User: The target is a helix-turn-helix protein from Bradyrhizobium, possibly a single domain of it.

Target sequence: MRYNSNMNSSQCRAARALLKWSQTQLAESSGVALSTVAEFEIGKREPRSDNLTAMMSSLEGAGIIFENDSKYVGVKLKIKRGK

Starting minibinder: MPPDEEYLSVFRERGGDPLRIFVRLGDREISQAELARIYREAGVRPDELDLAALERVIAVIRRRLLS

Here is the predicted structure of the unmutated complex.
């Protein structure tokens, strides 16, 4: 697979930082075990596809947009000036 | 009509330095020189971009660039 449309660990960490979410908040929002989130973010374990989809859906529901192309991987969030 | 919302983007180059981030606010890319100043204000060394460091960097970005 030349491109992976799945969220990678660095996108997950950046998304949580933009949202100001803890790993616990992501785990609770997605129904995924906290250890699964933590181990994914340090690159120790790849979650099963259903867990990964649930995590991505939770982050997208909070406003995260995932961006992937051939040169860059990232995330973005719309934020208000002064907030 | 109210133009006070913008996308804050954080991204990395595929195959590049895993510790180097790029930041865009709307259509404006934040230069690496400006990011270096932001890292210093946030108390973050460029080789220590863990989660807590990234949160501090984003907080400085919001304060300096969105206020």

Where does the binder sit?

Advisor: Its first strand pairs with the target's backbone along V73 to I79, while its second helix lies against the target's helical residues R13, A14, A17 and L18. All structures and binding effects here are computed, not measured.

User: What does binder mutation L66A do to affinity?

Advisor: It leaves predicted affinity about the same. In the second helix, L66 touches target I79 and makes a backbone hydrogen bond with G82. Alanine only rests against G82, so those contacts seem dispensable. The starting design remains the parent, the best so far.

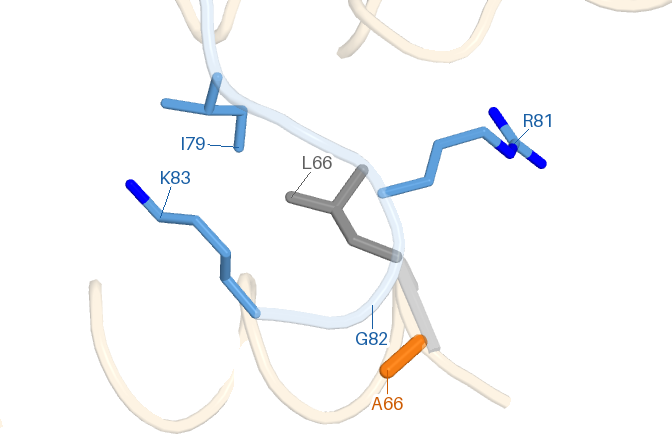
L66A is shown near target I79, R81, G82 and K83, with the old side chain gray, the new orange and the target's residues blue. Only one of the repeated predictions is pictured each time, with dashes for its possible hydrogen bonds; the text goes by what most predictions agree on, which may be fewer bonds.

User: Is E13G likely to gain or lose affinity?

Advisor: It is predicted to lose a great deal. Binder E13, in the first strand, lies against target Y72, which glycine hardly reaches. Glycine's flexibility may also unsettle the strand.

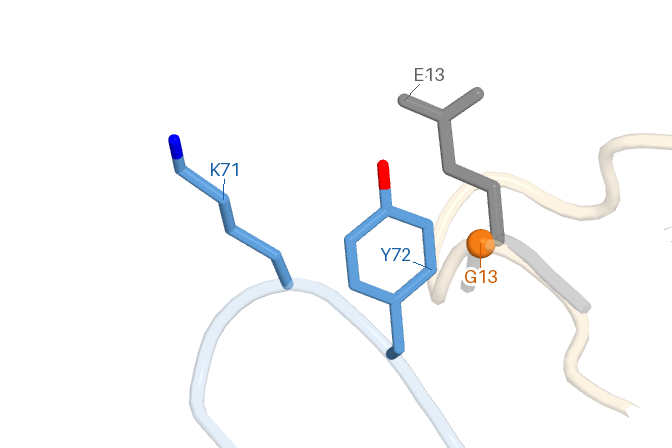
E13G is shown beside target K71 and Y72.

User: Is the R12I variant a stronger binder than the parent?

Advisor: Yes, it is predicted to be stronger, and becomes the parent. Isoleucine keeps this strand position's contact with target S10 and backbone bond to V73, and adds packing against V73. It also removes a positive charge near target R13. Both changes plausibly help.

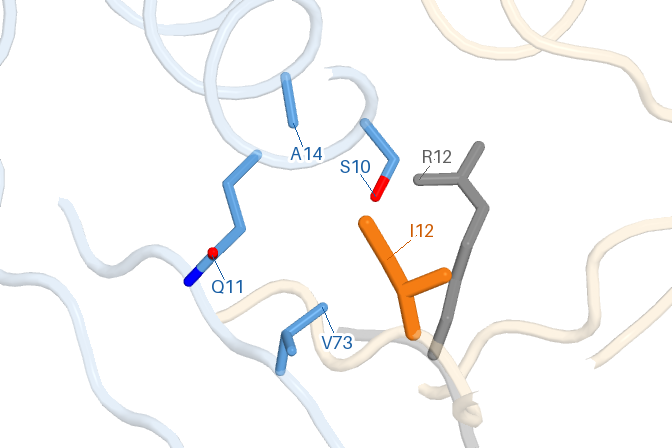
R12I is shown among target S10, Q11, A14 and V73.

User: What do E6N, Y7H and I58V together do to affinity?

Advisor: They raise predicted affinity, and all are carried forward. In the binder's strand, N6 keeps the backbone bond to target I79 but stops packing there, and H7 loses target I65. In its helix, V58 still meets target A14, A17 and L18. These contacts don't explain the gain.

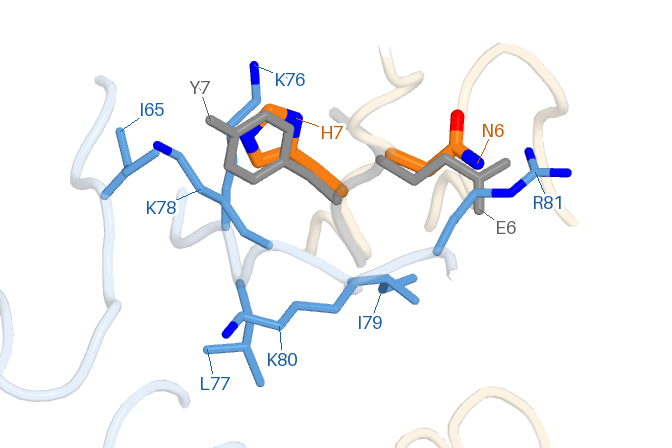
Y7H and E6N are shown with target I65 and K76 through R81.

User: Assess whether combining E5D, L8I and R62I gains or loses affinity.

Advisor: A loss is expected, so the parent stays. Binder loop residue 5 loses its salt bridge to target K78, although strand residue 8 gains contact with I79. Helix residue 62 still touches target L18, but gives up a hydrogen bond to its backbone and contact with K20. No single mutation can be blamed.

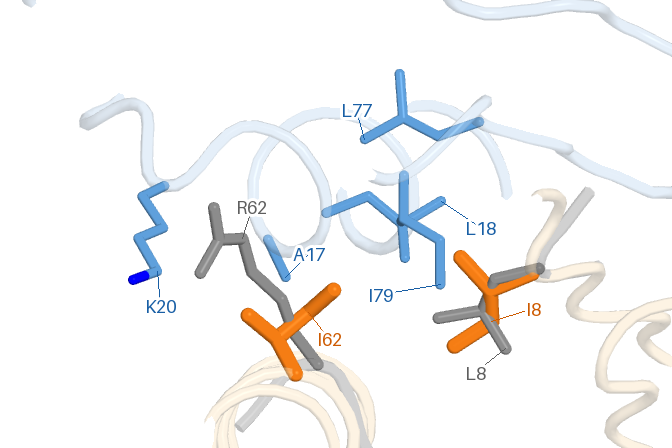
L8I and R62I are shown with target A17, L18, K20, L77 and I79.

User: Does the E13N, A52H and L54M variant bind more strongly than the parent?

Advisor: No, it is modelled as weaker. Binder N13 still meets target Y72. In the binder's helix, residue 52 still only grazes target R13, and M54 touches A14 as well as S10. The contacts offer no clear cause.

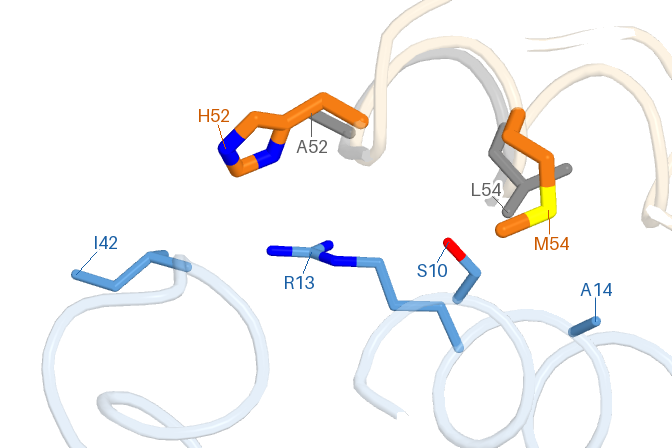
L54M and A52H are shown near target S10, R13, A14 and I42.

User: What happens to affinity with E5Q, V10M and F22M?

Advisor: It falls sharply in the prediction. Binder Q5 loses the salt bridge to target K78. M10 keeps its backbone bond to target V75 and reaches L18, while M22, in the second strand, still touches target Y72. Methionine suits strands less well than valine, which may contribute.

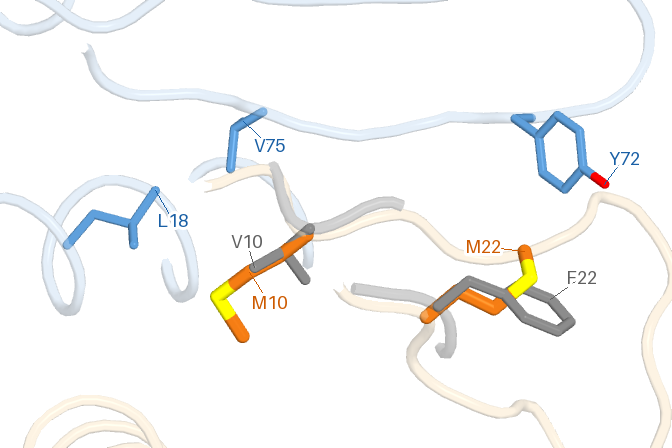
V10M and F22M are shown with target L18, Y72 and V75.

User: Would V10I, F22W and L66N gain or lose affinity?

Advisor: They are expected to lose it. Binder I10 adds packing against target L18 and V75, W22 stays against target Y72, and N66 lets go of target I79. Since L66A is tolerated, the extra bulk at 10 or 22 is suspect, though neither is isolated.

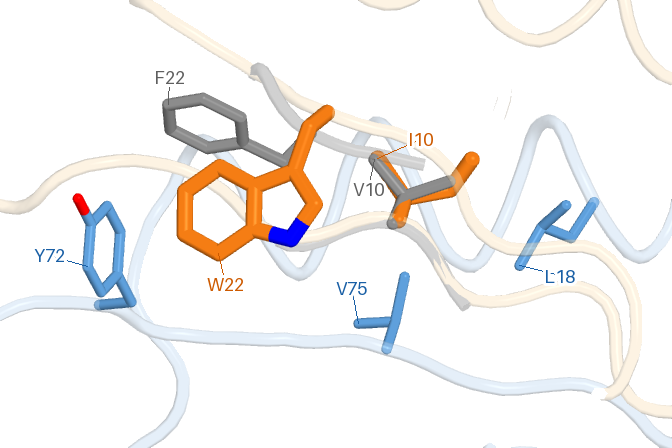
V10I and F22W are shown with target L18, Y72 and V75.

User: Is the F11Y variant stronger than the parent?

Advisor: No, predicted binding is equivalent, and F11 stays. Either ring at this strand position lies against target Y72 and G74. The new hydroxyl hydrogen-bonds to target E67, perhaps merely replacing bonds to water.

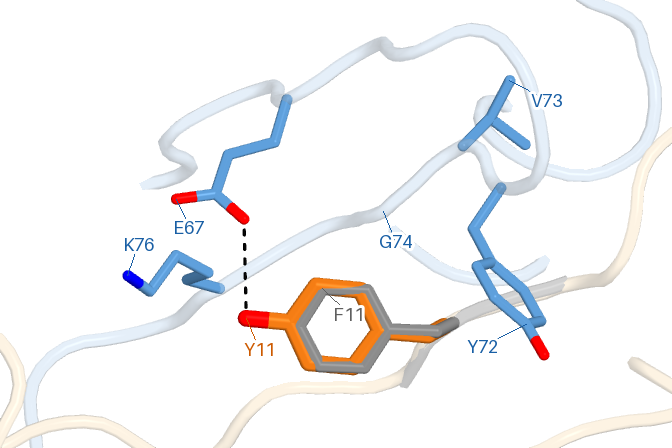
F11Y is shown with target E67, Y72, V73, G74 and K76.

User: What does E5Y do to affinity?

Advisor: Computed affinity holds, and the parent is kept. Tyrosine gives up the salt bridge to target K78 and finds no lasting contact. Losing that bridge is therefore probably not enough to explain the setbacks of the E5D and E5Q combinations.

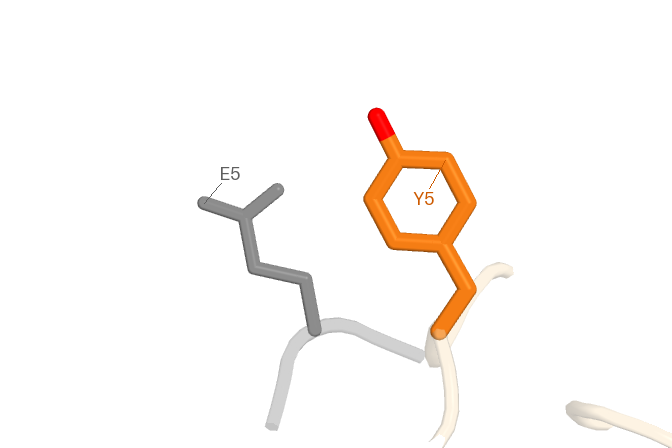
E5Y is shown with the old binder laid onto the new pose and no target residue close enough to draw.

User: Assess the variant with M1S, H7Y and R62V.

Advisor: It is predicted to gain affinity, and becomes the parent. Binder residue 1 makes no stable contact either way, while the restored Y7 regains target I65. V62 still touches target L18 and K20, losing a hydrogen bond but also the positive charge beside K20. Better packing and less repulsion could both help, though R62I also removes that charge, in a combination that fares worse.

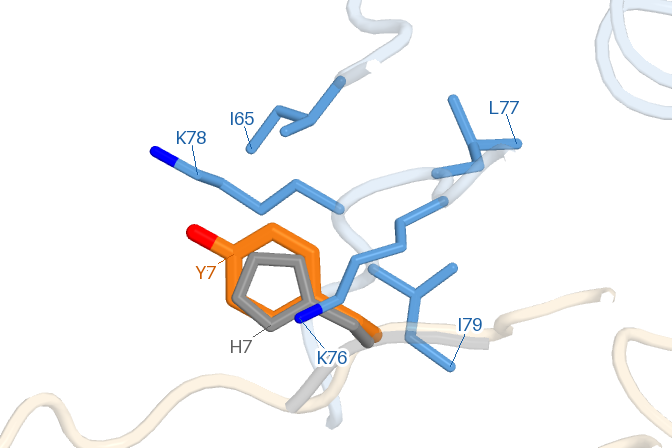
H7Y is shown against target I65 and K76 through I79.

User: Is the S9D variant a stronger binder than this parent?

Advisor: No, it is predicted to be weaker. This strand position still touches target K76, but now puts a negative charge near target E67. Repulsion is a plausible cause, and binder F11, I12 and L51 each lose a contact too.

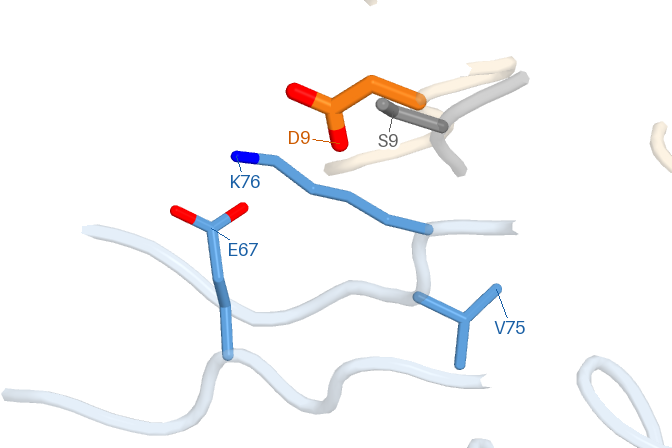
S9D is shown near target E67, V75 and K76.

User: How does E13K affect affinity?

Advisor: Predicted affinity barely moves, so E13 stays. Lysine lies against target Y72 as glutamate does. Given the glycine result, having a side chain here seems to matter more than its charge.

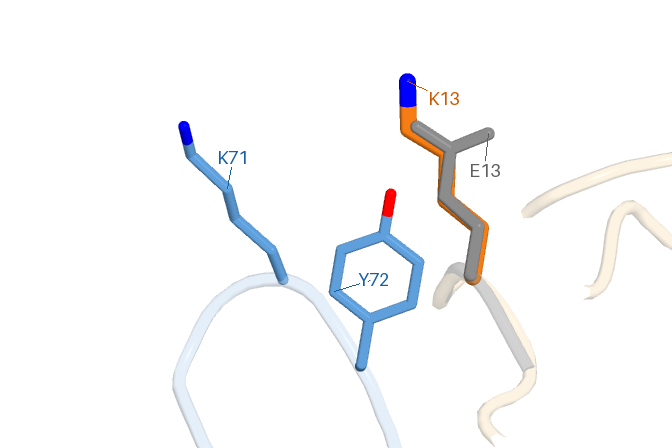
E13K is shown beside target K71 and Y72.

User: Are N6M, V10I and L54Y together likely to gain or lose affinity?

Advisor: A large loss is predicted. Binder M6 and I10 keep their backbone bonds, I10 reaches target L18, and Y54 adds target A14. However, binder I12 stops packing against target S10 and V73, and binder L51 leaves target S9. Larger side chains may be displacing their neighbours.

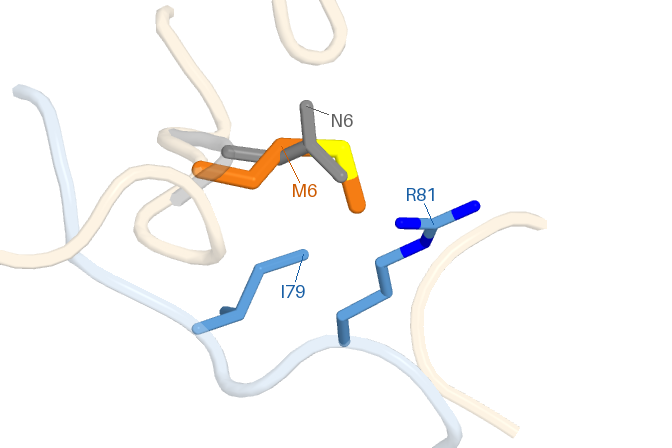
N6M is shown near target I79 and R81.

User: Does A52G give a stronger binder than the parent?

Advisor: No, it is modelled as equivalent and is not kept. Alanine and glycine alike only brush target R13, so this helix position probably contributes little.

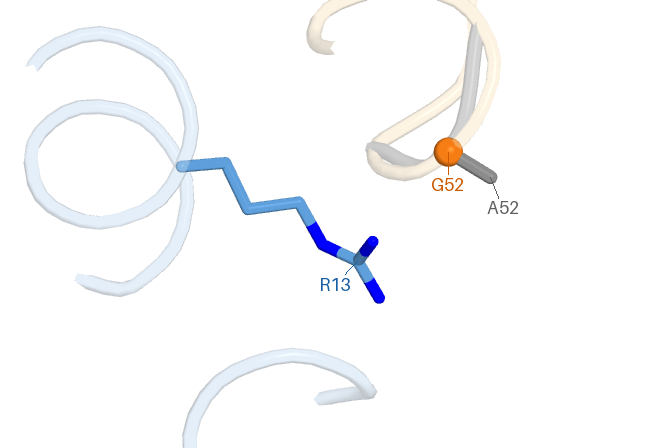
A52G is shown near target R13.

User: What do Y7D, S9D and R14Q do to affinity?

Advisor: They reduce predicted affinity. Binder D7 trades packing against target I65 and L77 for a hydrogen bond to the I79 backbone, while binder N6 loses its own bond there. D9 forms a salt bridge with target K76 but again sits near E67. In the binder's loop, Q14 keeps arginine's contacts with target D69 and K71 to V73. S9D is unfavorable alone, so it probably contributes.

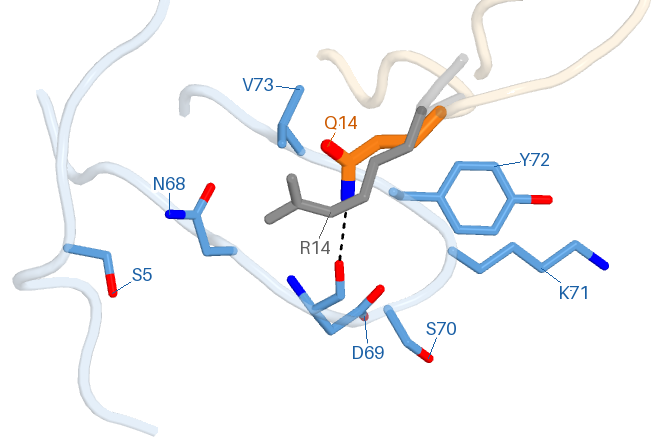
R14Q is shown with target S5 and N68 through V73.

User: Which design is best overall, and what does this target want?

Advisor: The best carries M1S, E6N, R12I, I58V and R62V. It is predicted to bind far better than the start, with a confidently modelled interface.

Final sequence: SPPDENYLSVFIERGGDPLRIFVRLGDREISQAELARIYREAGVRPDELDLAALERVVAVIVRRLLS

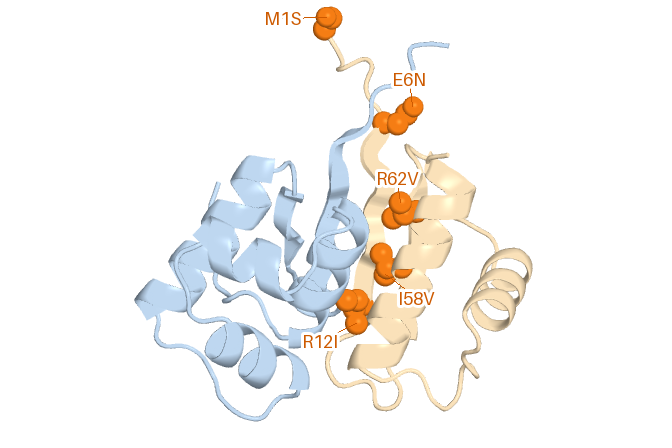
The final complex is shown with the target pale blue, the binder pale orange and side chains that differ from the start as orange spheres.

The predictions favor a binder strand whose residues 6, 8, 10 and 12 make backbone bonds to target I79, L77, V75 and V73. Along it, they favor tyrosine at 7, a small neutral residue at 9, valine at 10 and hydrophobic isoleucine at 12. Phenylalanine or tyrosine serves at 11, and a long side chain of either charge at 13, both against target Y72.

In the binder's helix, valines at 58 and 62 cover the patch around target L18, though their support comes only from combined mutations. Binder E55 forms salt bridges with target R13 and R16.

The predictions disfavor glycine at binder position 13, aspartate at 9 and arginine at 12. Extra bulk at 10 also looks risky: every variant that enlarges it fares worse, although always alongside other mutations.